Engineer: A lone tryptophan, just past two loop prolines, marks this site on a putative acetyltransferase from Tropicimonas.

The target is: MSAAQIRRGDPREPGATALLRASQEIMHASSPPEARNYLPIDKLVAPEIHFFVAEVGEDAQGCVALAERDGYGEVKSMFVRADMRGSGLAAELLAHVEQEARQLGFPLMLLETGTELKAALRFYERSGYAYRGAFGDYTPTPWSLYMEKAL

The starting minibinder is: MTELEKKLKKELEELKKKYPELVKEIEELMKELAERVKANPNGKLADISDPIMRKQDEIVKKHTGDNIDARYYLITRLTPIIVVFGQKVRKELK

Co-folded model of the target and the binder:
């Protein structure tokens, strides 16, 4: 169990913005432009987006968003600082948004991730997610994988 | 044939050397994908391909059991092969 506390937040908070920029830098270093499926901050403030920040004291350590979709929840913007990897924080963040999705009445949680993100794929599979094809407005690409979990 | 298509065809042949029975099943799945694309040439490719990608997962699990590293290795290499193949079939209908 990490020492972090998870709360609803705004992606424009300085700590959250720093986390989102760090995540984008990693994607830009590891993925071609057409494989970068992150939501920019101005989309993360939309009313269907529920954004959460994990903090130790005042230090933001990770974030995740739940996007309300038509009949399912979608995990977006999951990011944990490198020095917090292996602490269980990603699992705590994921459990938090899964609980939020259950409270909203969604029967299913979906996500997209990159084929190059080995740690993320193993994490979601261990968390009970199974592979599937593209969903919603996603078009299949060779660089994306899609997963789902019944809630 | 694009450079990506050439690279992925070569990768499938290399996978066939290491996993011949799995690749045989994947090649049959690719034939099924081609049939589905041809039967619904204006359909949303995501809807057409979703059952195919679920079957890919079943096939890989069958051949790897609880070997998670082998599952990751195969899923991340087979997915681009299947996706690009389906896109090629759709393009060639034009």

How do they meet?

Analyst: Mainly through the binder's third and fourth helices. Residues numbered up to 94 here are the binder's, and those from 115 onward are the target's. Every structure and outcome is a model's prediction, untested by experiment.

Engineer: What do D57F in helix 3 and R71N in helix 4 do?

Analyst: Computed binding goes up, and this mutant becomes the template. F57 rests against target Y131 as the aspartate does, and its ring may suit that aromatic neighbor better. N71 trades a salt bridge with E125 for a hydrogen bond, while binder I68 settles against E125 and R126. Neither swap can claim the gain alone.

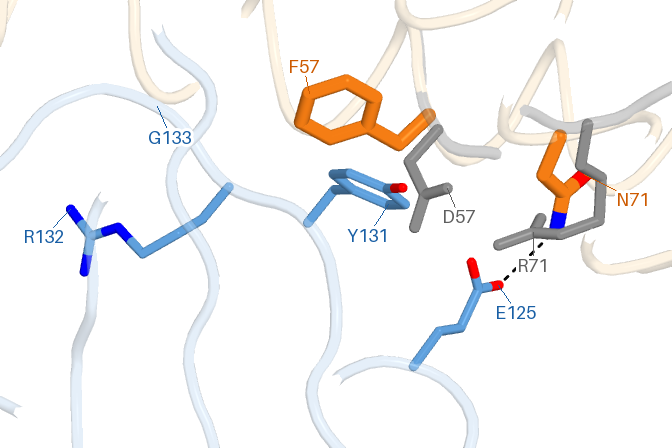
D57F and R71N near E125, Y131, R132 and G133, with old side chains gray, new ones orange and target residues blue. Here and below, any dashes link polar atoms that lie close in one sampled model; the discussion ignores those that don't recur across predictions.

Engineer: And T79I with V84W, in helix 4?

Analyst: They are predicted to weaken binding sharply. Position 79 still meets L145, but W84 loses valine's contact with P142, and I68 leaves E125 and R126. Tryptophan may be too bulky here.

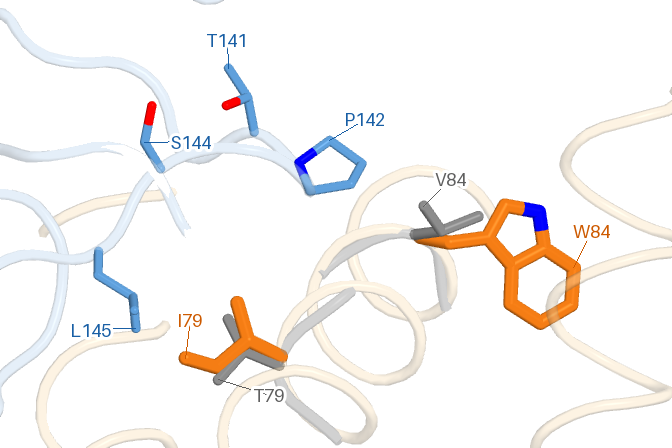
T79I and V84W near target T141, P142, S144 and L145.

Engineer: What about S49R in helix 3 with I68L in helix 4?

Analyst: Computed binding goes far down. In the template, S49 grazes P140 and I68 lies against R122, E125 and R126. The mutant cannot be placed reliably, so contacts offer no explanation.

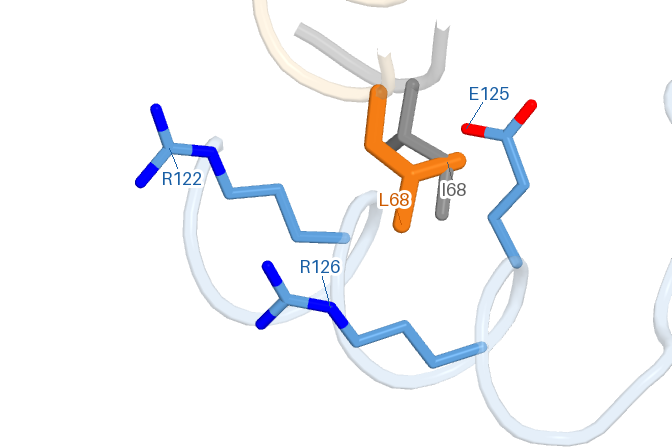
I68L near target R122, E125 and R126.

Engineer: How do Y72F and T76Y fare in helix 4?

Analyst: The pair is expected to reduce affinity. F72 stays against K118 and L121 but lacks the hydroxyl that bonds to the T115 backbone. Y76 touches T115, as threonine does, with much more bulk. Either change could be responsible.

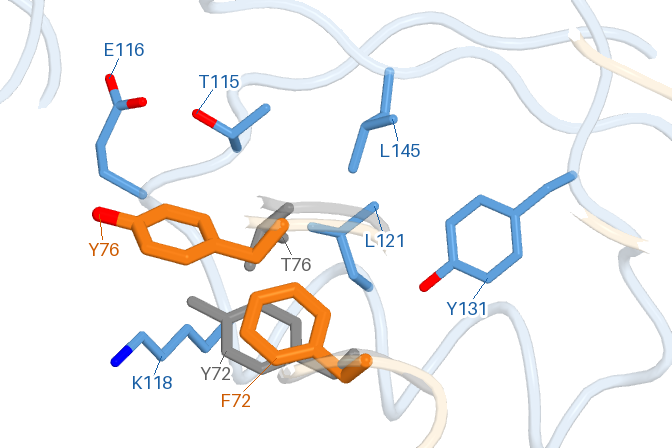
Y72F and T76Y near target T115, K118, L121 and L145.

Engineer: What happens with R54P in helix 3?

Analyst: It is predicted to impair binding severely. Arginine forms a salt bridge with E148 and lies along R132 despite their shared charge. Proline does neither, and binder D50 loses its hold on G133, suggesting that the helix is distorted too.

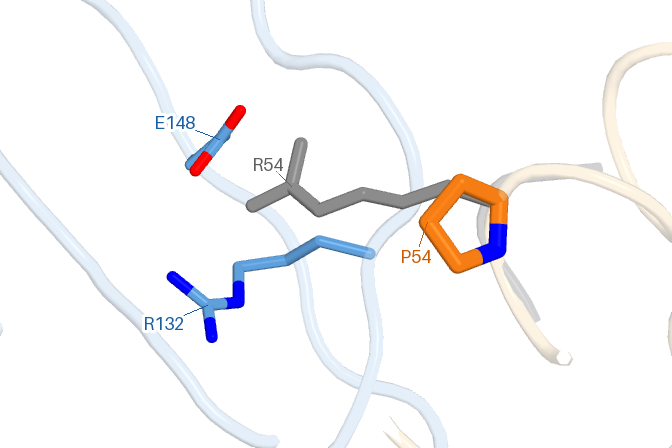
R54P near target R132 and E148.

Engineer: And D50S, one turn earlier?

Analyst: Computed binding holds about level, so the template keeps D50. Serine replaces the salt bridge to R132 with a hydrogen bond and gives up the G133 contacts. A neutral polar group apparently suffices.

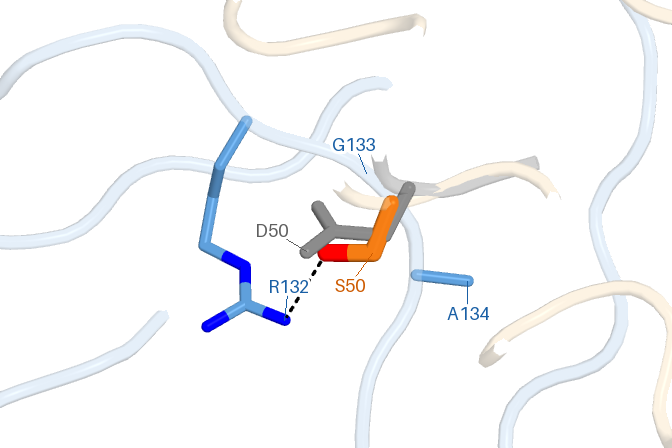
D50S near target R132, G133 and A134.

Engineer: What about D66G, in the loop before helix 4?

Analyst: This swap is predicted to strengthen binding and joins the template. Aspartate puts a negative charge near target E125, whereas glycine only brushes it. Relief of repulsion is a likely reason, though loop flexibility may also help.

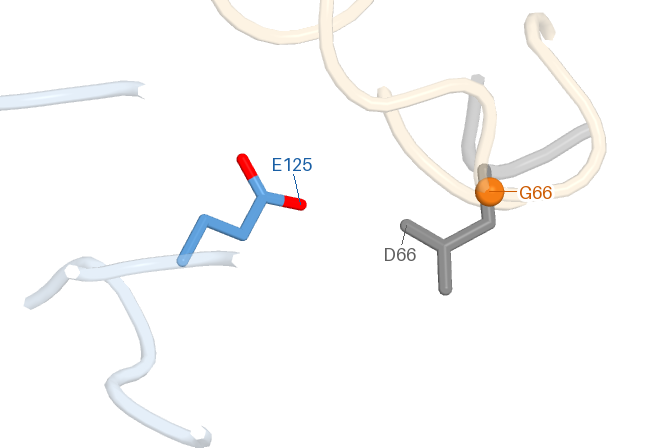
D66G near target E125.

Engineer: What comes of Y72W with Q87L, both in helix 4?

Analyst: Expected affinity hardly moves, and neither is kept. W72 still meets K118 and L121, but the hydrogen bonds from positions 72 and 87 to the T115 and P140 backbones disappear. The larger ring, or a new contact between binder L4 and target W143, may compensate.

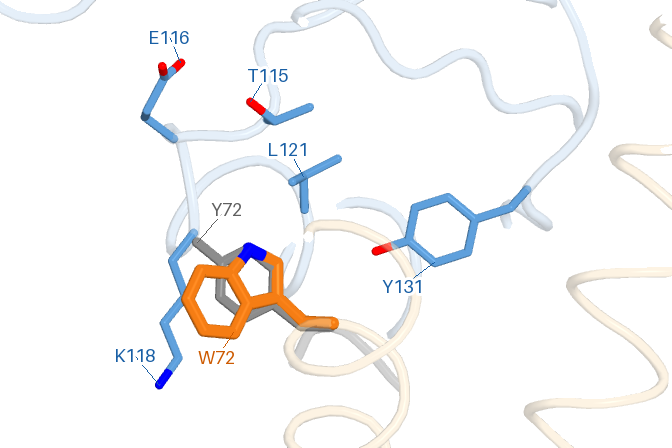
Y72W near target T115, K118 and L121.

Engineer: And S49Q with Y72F?

Analyst: Together they are predicted to diminish binding. Q49 reaches P140 more fully than serine, while F72 again loses the bond to T115. Both mutants containing Y72F suffer, which casts suspicion on it without isolating it.

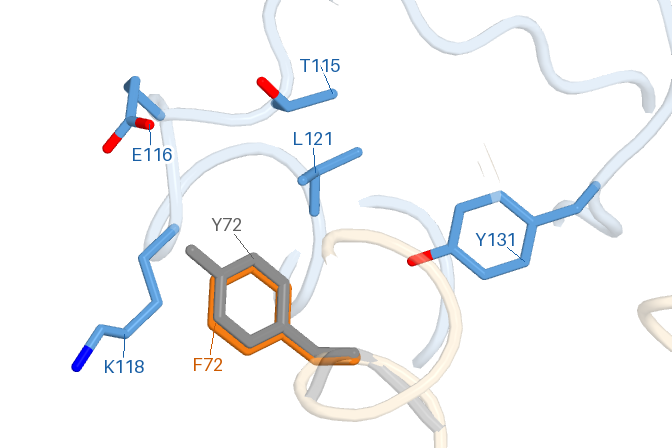
Y72F near target T115, K118 and L121.

Engineer: How about L45M in helix 3 with T76S?

Analyst: They are expected to enhance affinity, and both enter the template. M45 rests on P140, which leucine only skims, although binder A46 loses that contact. The smaller S76 eases away from T115. Methionine's flexible reach or the extra room at 76 could explain the gain.

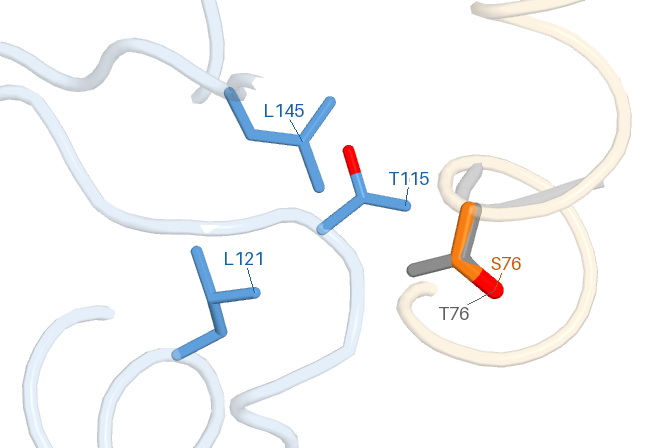
T76S near target T115, L121 and L145.

Engineer: What do G66K and I68Q do?

Analyst: Computed binding goes down. K66 finds no stable partner, even with acidic E125 in the area. Q68 merely grazes R122, where isoleucine spans R122, E125 and R126, and N71 loses its hydrogen bond. New contacts by F57 and D69 apparently cannot make up the difference.

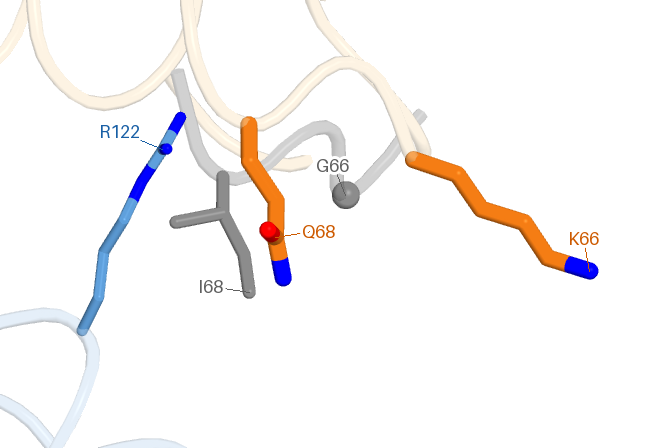
I68Q and G66K near target R122, with the old binder laid onto the new pose.

Engineer: And K44A, in the loop before helix 3, with F57Y?

Analyst: Predicted binding is essentially unchanged, so the template stands. Alanine drops lysine's hydrogen bond to the G136 backbone. Y57 keeps the ring contacts with E125, A130 and Y131 and adds a hydrogen bond to E125. The effects may cancel, or both may be small.

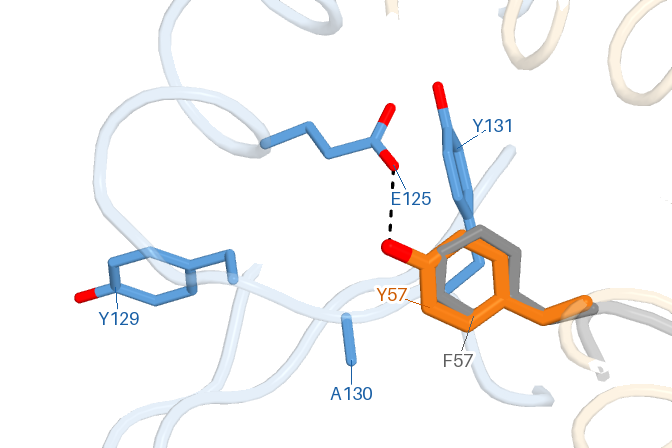
F57Y near target E125, Y129, A130 and Y131.

Engineer: What about S76L with V83I, in helix 4?

Analyst: This mutant is expected to reduce affinity greatly. L76 presses on T115, which serine scarcely reaches, while I83 keeps valine's contacts with P140 and T141. F57 loses A130 and N71 sits less snugly on E125, so the added bulk may shift the binder.

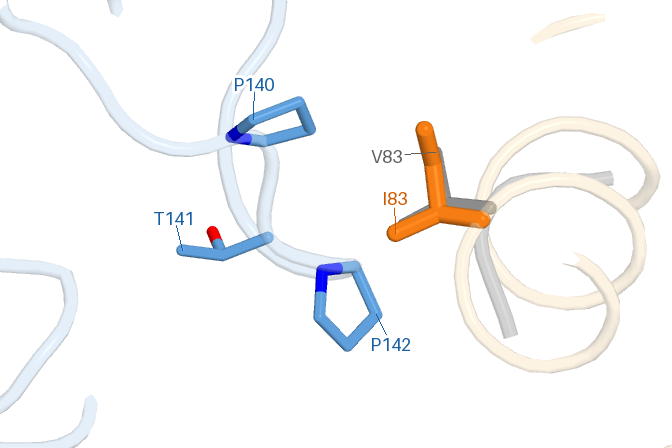
V83I near target P140, T141 and P142.

Engineer: How do S49P and G66V fare?

Analyst: Computed binding goes down steeply. P49 gains contact with P140, but V66 loses glycine's light touch on E125, and K44 loses its bond to G136. Proline may disturb helix 3, or branched valine may strain the loop.

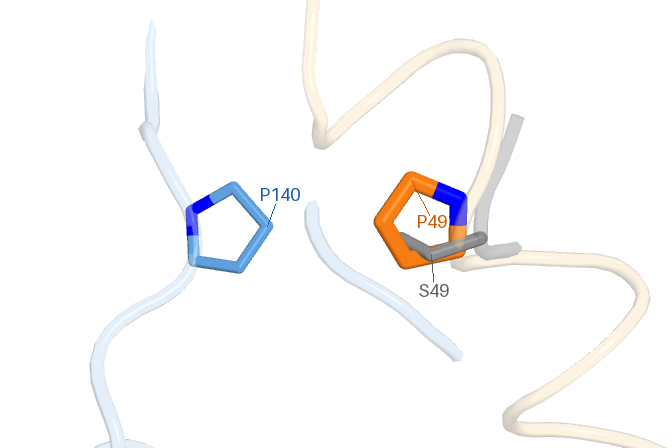
S49P near target P140.

Engineer: And F57Y by itself?

Analyst: It leaves predicted binding about the same, and F57 stays. The ring contacts persist, and the added hydrogen bond to E125 brings no evident benefit. That implies K44A also costs little in the earlier pair.

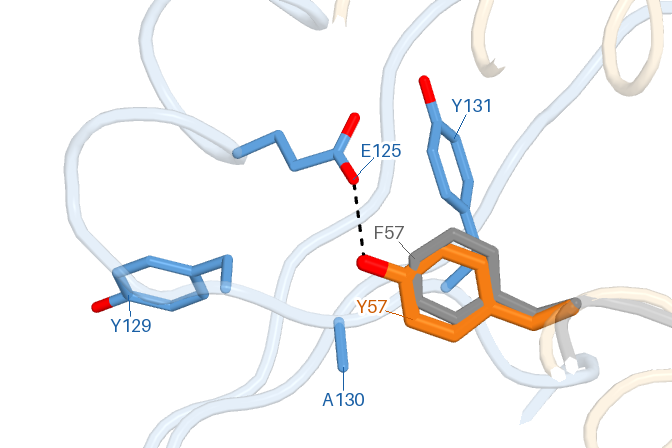
F57Y beside target E125, Y129, A130 and Y131.

Engineer: What happens with F57E and Y72R?

Analyst: They are predicted to weaken binding. E57 keeps A130 and Y131 and bonds to the Y131 backbone, but loses E125. R72 still meets K118 and L121, yet forfeits the T115 bond and brings positive charge near K118 and R122. Repulsion at either position is plausible.

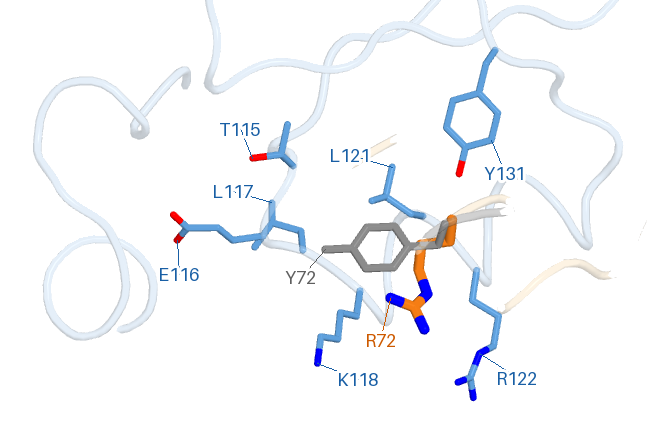
Y72R near target T115, K118, L121 and R122.

Engineer: Which design comes out best?

Analyst: The one carrying L45M, D57F, D66G, R71N and T76S, which together are predicted to improve binding greatly over the start.

Its sequence is: MTELEKKLKKELEELKKKYPELVKEIEELMKELAERVKANPNGKMADISDPIMRKQFEIVKKHTGGNIDANYYLISRLTPIIVVFGQKVRKELK

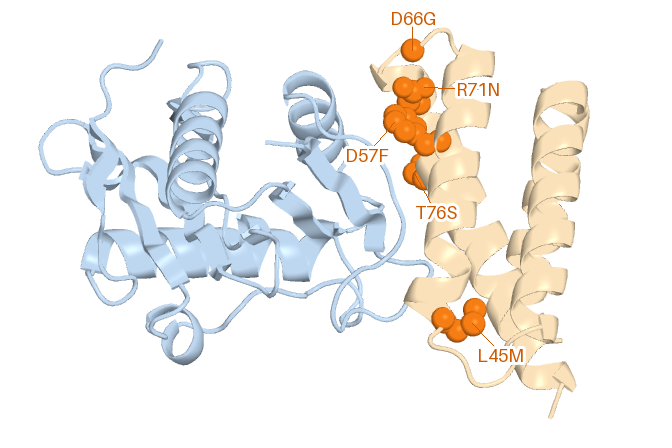
The final complex, with the target pale blue, the binder pale orange and side chains that differ from the start as orange spheres.

Engineer: So what does this target want from a binder?

Analyst: The predictions favor nonpolar contacts flanked by well-matched polar groups, though paired swaps leave individual roles uncertain. On helix 3, that means methionine at 45 against P140, arginine at 54 facing E148, and phenylalanine or tyrosine at 57 against Y131. Position 50 accepts aspartate or serine opposite R132, and loop position 66 does best with glycine.

On helix 4, they favor isoleucine at 68 across the target helix, asparagine at 71 bonding to E125, and tyrosine, or perhaps tryptophan, at 72 against K118 and L121. A small residue suits 76, and compact valines at 83 and 84 suit the target's proline-rich loop.

They argue against proline in helix 3, an acid at 66 beside E125, probably a positive charge at 72, and extra bulk at 76 or 84. Adding a contact does not by itself raise computed binding.